Interviewer: How does a small protein grip a surface that mixes greasy patches, charged side chains and an exposed strand edge?

Designer: That is the problem posed by the archaeal transcription factor Pcc1, here facing an 80-residue minibinder. Every structure and change in binding we discuss is computed, with no measurement to confirm it.

Interviewer: The target sequence is MNSTVEIDAENPGELQKILEPSLSSDNTVQYELNAGKEKIKIKVDTEGLGPLRGCTDTVFRLATLAKKLC

The starting binder is MENKFKKQKEEVKQFIKSILNTAKQMGGIKFKFTIFIENKILKIPPEEDEEDVENKFEKFLKQAGFDEKANFVKITIKII

This is the structural model for those sequences.
């Protein structure tokens, strides 16, 4: 099961650098950050919708906060 | 079989509610919600009314003719 949180950013690479330390993959969740030209995509992959919800909520919060700091 | 579908449907509803609540907690963050079930797509505009979003999701499931092959759920959130 996967989700993608996408956020427009003037500096996607810097946003990725801010977010990467906070999004550590483990044996229950895989994070993939892809900085594009004017946006960053954060993919969350889990084995169930319950964990997907919790991890996606975390990404939503962190991405929103990180954008405000840039 | 049908219990799996009902559970999955309820989990998606809880997912929607959770993200909507978080957006409110963070100061009314506007975002677009896109749900893919198989090759069928539901797009939810930037709205704060939880009941409208739930109604749109229920209507989508009825129209899509959800079947036992619905093992794939992909959710996209675009923060505006």
């Amino acid at each position: 099961m996967n989700s993608t949180v996408e956020i427009d950013a003037e500096n996607p690479g810097e946003l990725q650098k801010i977010l990467e330390p906070s999004l550590s993959s483990d044996n229950t969740v895989q994070y993939e950050l892809n900085a594009g030209k004017e946006k960053i995509k954060i993919k969350v992959d889990t084995e169930g919708l319950g964990p997907l919800r919790g991890c996606t909520d975390t990404v939503f919060r962190l991405a929103t906060l990180a954008k405000k700091l840039c | 079989m049908e219990n799996k579908f009902k559970k999955q449907k309820e989990e998606v509803k809880q997912f929607i509610k959770s993200i909507l609540n978080t957006a409110k907690q963070m100061g009314g963050i506007k975002f677009k919600f896109t749900i893919f079930i198989e090759n069928k797509i539901l797009k939810i505009p930037p709205e704060e009314d939880e009941e409208d979003v739930e109604n749109k999701f229920e209507k989508f499931l009825k129209q899509a003719g959800f079947d036992e092959k619905a093992n794939f759920v992909k959710i996209t959130i675009k923060i505006i």

How do they meet?

Designer: The binder's first helix lies along a helical face of the target, from Leu49 to Leu65, while its third strand pairs with the target's strand at Asn2, Thr4 and Glu6. Each variant mutates the incumbent, the best binder so far.

Interviewer: Binder Thr22, in the helix, hydrogen-bonds to target Asp57 and Arg61 and lies against Phe60. Is Thr22Ser likely to gain or lose affinity?

Designer: Likely neither, so the start remains the incumbent. Serine packs less against Asp57 but keeps both hydrogen bonds, suggesting that the hydroxyl matters more than the methyl.

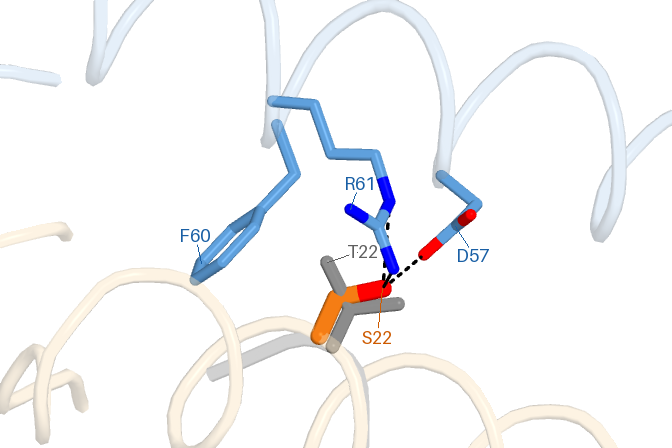
Thr22Ser beside target Asp57, Phe60 and Arg61, with the old side chain gray, the new one orange and target residues blue. In every panel, a dashed line is a polar contact in that particular model; the text counts only contacts that most of the models share.

Interviewer: Helix residue Ala23 touches target Phe60, and strand residue Val73 touches target Leu49. Should I worry about Ala23Met with Val73Leu?

Designer: Yes, predicted binding worsens greatly. Methionine still reaches Phe60, but leucine finds no stable contact, and binder Ile75 loses its backbone bond to target Thr4. Extra bulk may disturb the fit, though either mutation could be responsible.

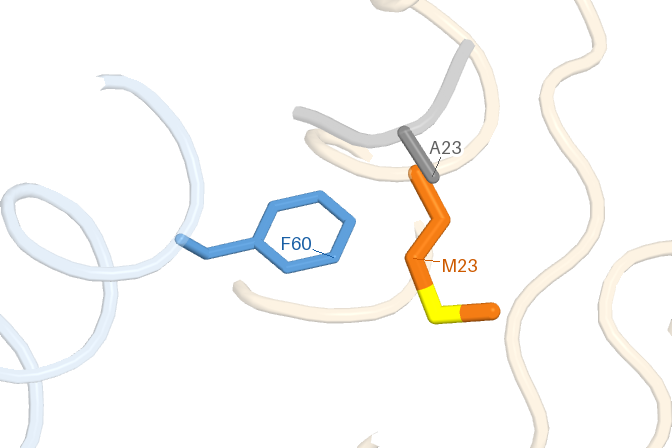
Ala23Met beside target Phe60.

Interviewer: Binder Phe15 rests on target Leu52, Arg53 and Thr56. What change is expected from Phe15Ala?

Designer: A large decrease in predicted affinity. Alanine reaches only Arg53, and binder Ile19 loses touch with target Thr56 and Asp57. The ring probably fills a hydrophobic patch and seats the helix.

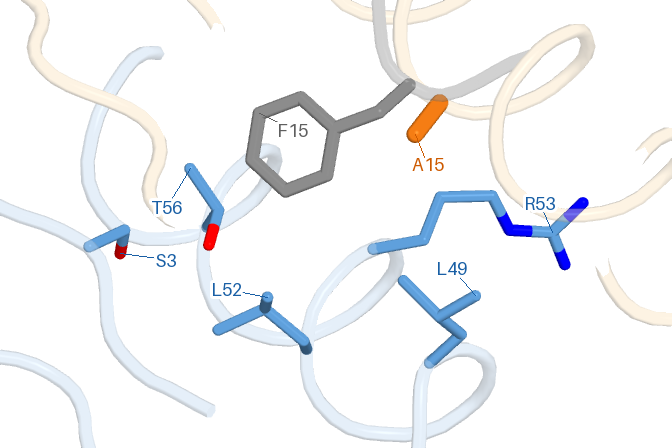
Phe15Ala with target Leu52, Arg53 and Thr56.

Interviewer: Binder Ile77 pairs with the target strand and contacts Val5 and Phe60. Is Ile77Phe, with Ala23Pro at its Phe60 contact, better, worse or the same?

Designer: Worse, in the prediction. The binder shifts, Phe77 pairs with target Asn2 and Thr4 instead of Thr4 and Glu6, and Pro23 loses Phe60. Proline disrupts helices and the ring may need more room, but their effects can't be separated.

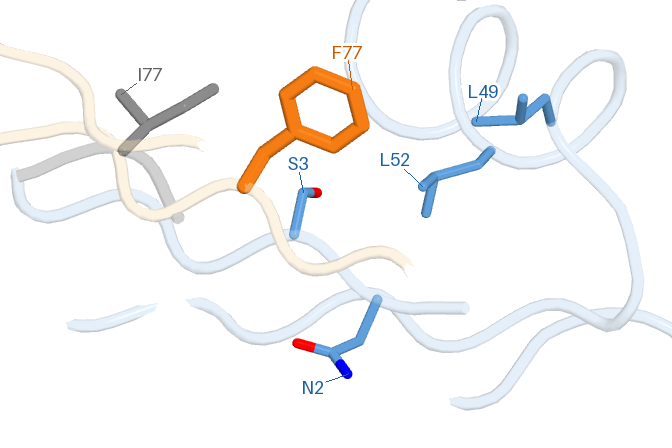
Ile77Phe near target Asn2, Ser3, Leu49 and Leu52, with the old binder laid onto the new pose.

Interviewer: Phe15Tyr alters that ring on target Leu52, Arg53 and Thr56, and Lys78Asn replaces a strand residue grazing target Glu6 and Asp8. I claim the pair binds better. Agree?

Designer: Disagree; it is predicted to bind far worse. No reliable arrangement of the complex emerges, so contacts can't explain why.

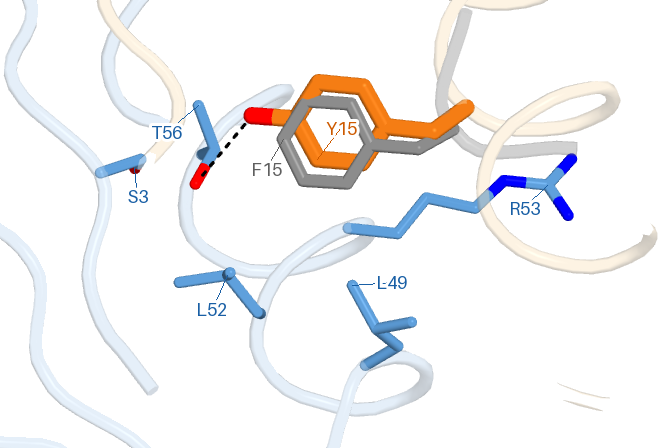
Phe15Tyr with target Ser3, Leu52, Arg53 and Thr56.

Interviewer: Thr76, on the binder's pairing strand, only brushes target Thr4 and Glu6. Is Thr76Ile stronger or weaker?

Designer: Stronger, as modelled, and it becomes the incumbent. Isoleucine also only brushes them, while binder Val12 gains contact with target Leu49. The local contacts don't explain the gain; perhaps isoleucine, which suits strands, steadies this one.

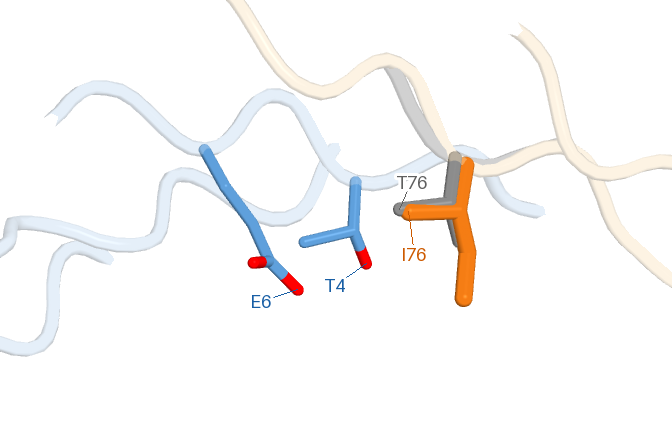
Thr76Ile beside target Thr4 and Glu6.

Interviewer: Back to Thr22 and its hydrogen bonds with target Asp57 and Arg61. Would Thr22Trp gain or lose affinity?

Designer: It would likely lose. Tryptophan reaches target Leu65 and hydrogen-bonds to Thr64, but gives up both original bonds, and binder Phe15 loses target Leu52. A small hydroxyl seems to suit this charged spot better.

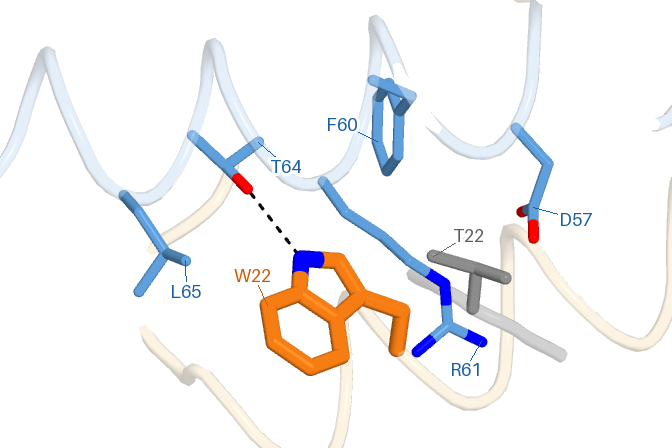
Thr22Trp among target Asp57, Phe60, Arg61, Thr64 and Leu65.

Interviewer: Met26, late in the binder's helix, lies against target Arg61, Thr64 and Leu65. Is Met26Ala cause for concern?

Designer: Yes, computed binding falls sharply. Alanine scarcely reaches the target, and binder Ile29 loses target Phe60. Methionine's long nonpolar chain probably secures this end of the interface.

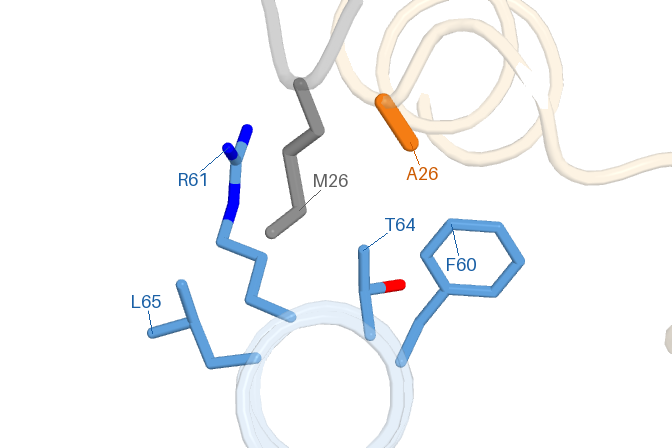
Met26Ala with target Arg61, Thr64 and Leu65.

Interviewer: In the same helix, Gln8 touches target Leu49 and Ser18 touches target Arg53. What do you expect from Gln8Phe with Ser18Thr?

Designer: No predicted change to speak of, so the incumbent stays. Phenylalanine keeps Leu49 and threonine adds target Asp57, but binder Val12 loses Leu49. Gains and losses may cancel.

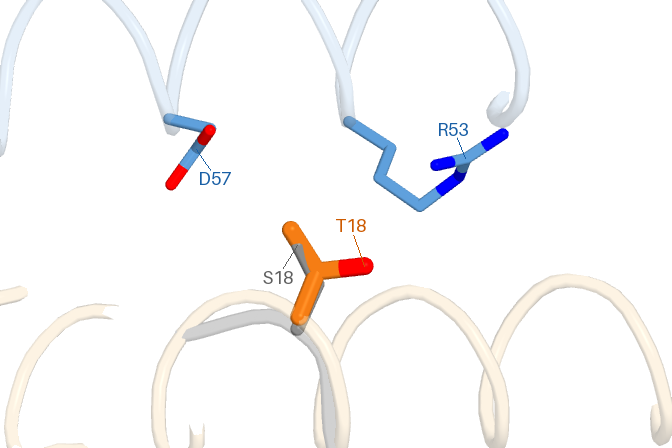
Ser18Thr beside target Arg53 and Asp57.

Interviewer: Is Phe15Tyr alone, at the patch of target Leu52, Arg53 and Thr56, better, worse or the same?

Designer: Predicted worse. Tyrosine keeps those contacts and even hydrogen-bonds to target Ser3. Partly burying its hydroxyl may cost more than that bond repays.

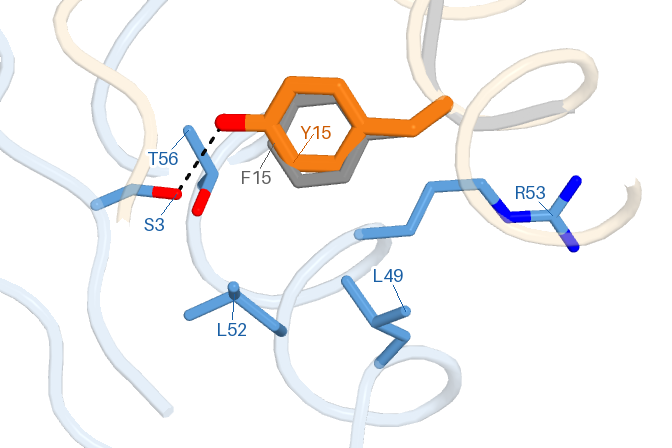
Phe15Tyr alone, with target Ser3, Leu52, Arg53 and Thr56.

Interviewer: Now pair Phe15Tyr with Phe31Met, where the binder's first strand touches target Phe60. Suppose I call that an improvement?

Designer: I disagree; modelled binding is far worse. Methionine still touches Phe60, but binder Ile77 no longer does, and Tyr15 loses target Leu52. The drop exceeds that of tyrosine alone, suggesting that the Phe31 ring supports the cluster around Phe60.

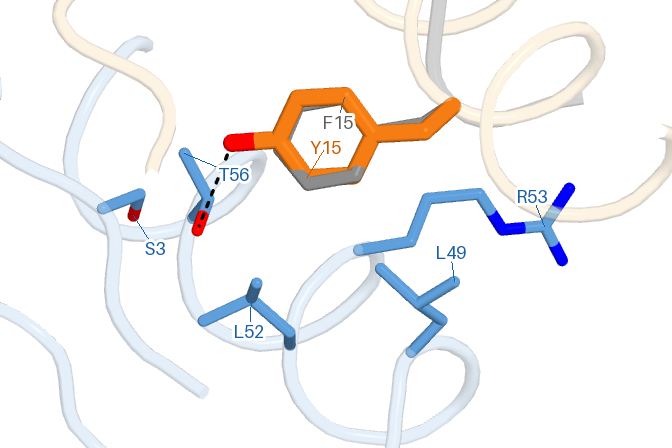
Phe15Tyr in the double variant, with target Leu52, Arg53 and Thr56.

Interviewer: Binder Gln8 meets target Leu49, and strand residue Lys74 meets target Asn2. Is Gln8Ile with Lys74Ser stronger or weaker?

Designer: Weaker, by prediction. Serine hydrogen-bonds to Asn2, but isoleucine hardly reaches Leu49, and binder Val12 loses it. Poorer cover of that leucine may matter, though neither mutation is isolated.

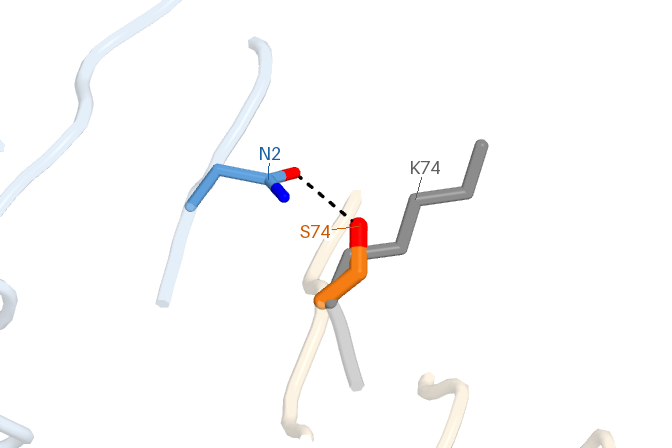
Lys74Ser beside target Asn2.

Interviewer: Take Ser18Thr and Thr22Ser together, where the binder faces target Arg53, Asp57 and Arg61. Gain or loss?

Designer: A likely gain, and this becomes the incumbent, keeping Ile76. Thr18 hydrogen-bonds to Arg53 and touches Asp57, while Ser22 keeps its bonds to Asp57 and Arg61. In effect a methyl moves one helical turn, perhaps fitting the charged ridge better. The credit belongs to the pair.

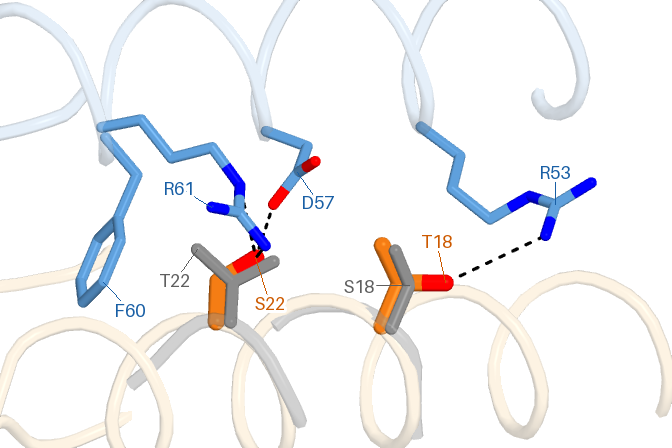
Ser18Thr and Thr22Ser with target Arg53, Asp57, Phe60 and Arg61.

Interviewer: Should I worry about Gln8Phe by itself, replacing the glutamine against target Leu49?

Designer: Yes, binding is predicted to worsen. The ring touches Leu49, but binder Val12 again loses it, and Lys74 loses target Asn2. Greater hydrophobicity here apparently comes at the expense of other contacts.

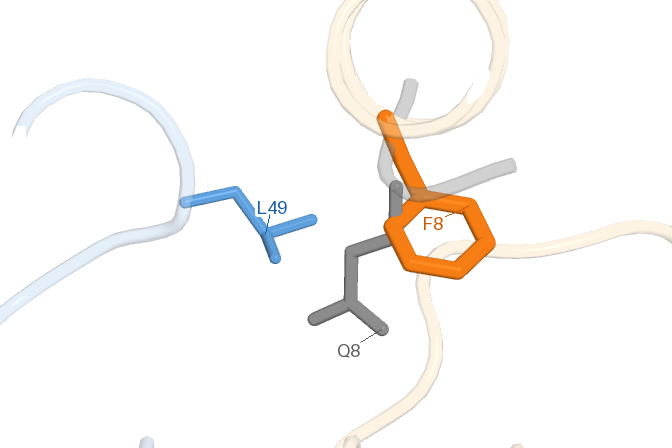
Gln8Phe beside target Leu49.

Interviewer: Binder Ile29, in a loop, lies on target Phe60 and Thr64. What is the expected effect of Ile29Glu?

Designer: A large predicted decrease. Glutamate keeps only Thr64, and binder Ile77 loses target Val5. A carboxylate is probably costly to bury at this hydrophobic cluster.

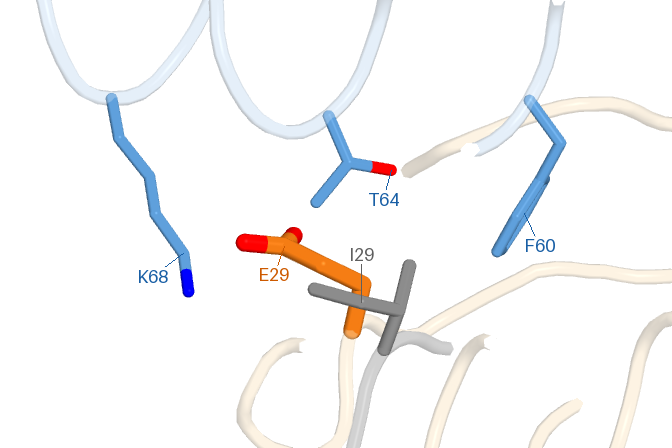
Ile29Glu with target Phe60, Thr64 and Lys68.

Interviewer: Binder Val73 now only skims target Met1 and Asn2. Is Val73Tyr better, worse or the same?

Designer: Worse, as computed. Tyrosine gets no firmer hold, and binder Lys74 loses Asn2. Beyond that, the contacts explain little.

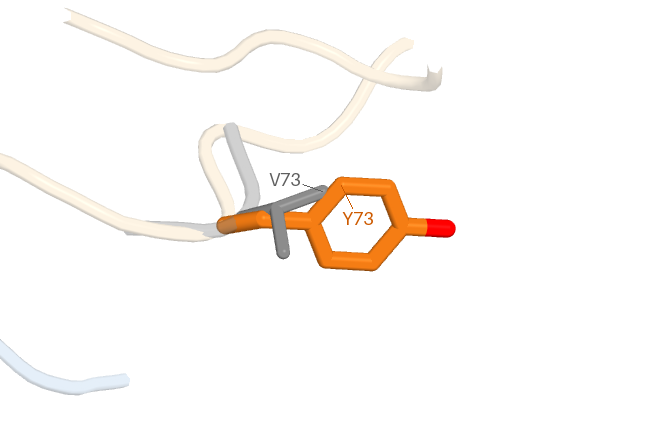
Val73Tyr, with no target residue close enough to draw.

Interviewer: Binder Val12 touches target Leu49, and Gln25 hydrogen-bonds to target Arg61. My claim is that Val12Ile with Gln25Glu binds better. Agree?

Designer: Disagree; predicted binding is worse. Glutamate forms a salt bridge with Arg61, but isoleucine almost loses Leu49. An exposed salt bridge may not repay lost packing, though either mutation could be the cause.

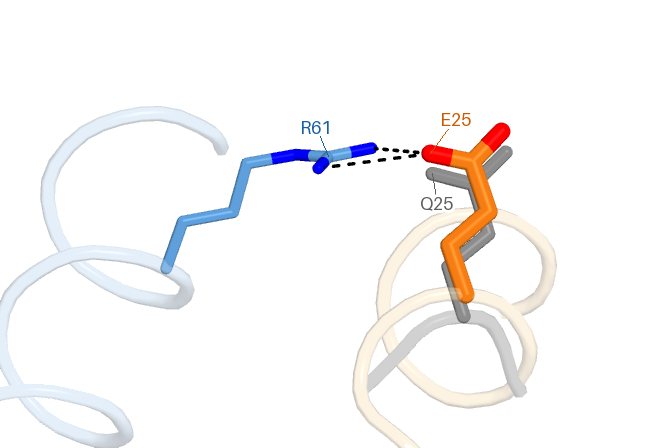
Gln25Glu beside target Arg61.

Interviewer: Which design is best overall?

Designer: The one carrying Ser18Thr, Thr22Ser and Thr76Ile, predicted to bind far better than the start. Its sequence is MENKFKKQKEEVKQFIKTILNSAKQMGGIKFKFTIFIENKILKIPPEEDEEDVENKFEKFLKQAGFDEKANFVKIIIKII

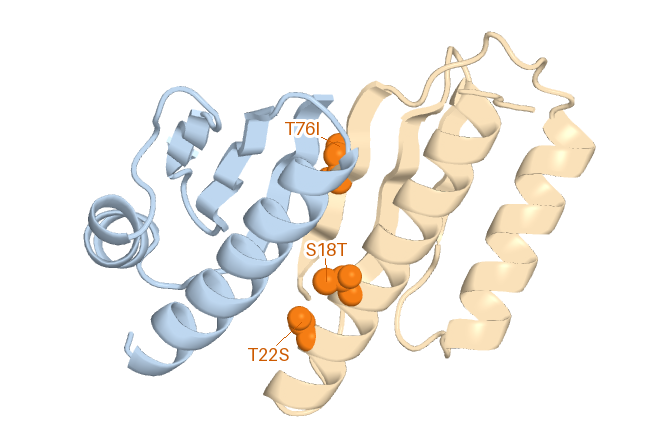
The final complex, with the target pale blue, the binder pale orange and the changed side chains as orange spheres.

Interviewer: So what does this target want from a binder?

Designer: The predictions favor well-fitted nonpolar side chains: Phe15 on target Leu52, Arg53 and Thr56, Met26 on target Thr64 and Leu65, and binder Ile19, Ala23, Ile29, Phe31, Ile77 and Ile79 around target Phe60. Along the target's Arg53, Asp57 and Arg61, they favor small hydroxyls, the binder's Thr18 and Ser22. The binder's strand should keep its backbone pairing through residues 75, 77 and 79, with isoleucine at 76, and Gln8 and Val12 should stay against target Leu49.

They disfavor shrinking binder positions 15 or 26 to alanine, adding a hydroxyl at 15 or a negative charge at 29, and placing bulky rings at 8, 22 or 73. A new hydrogen bond or salt bridge does not by itself raise predicted affinity.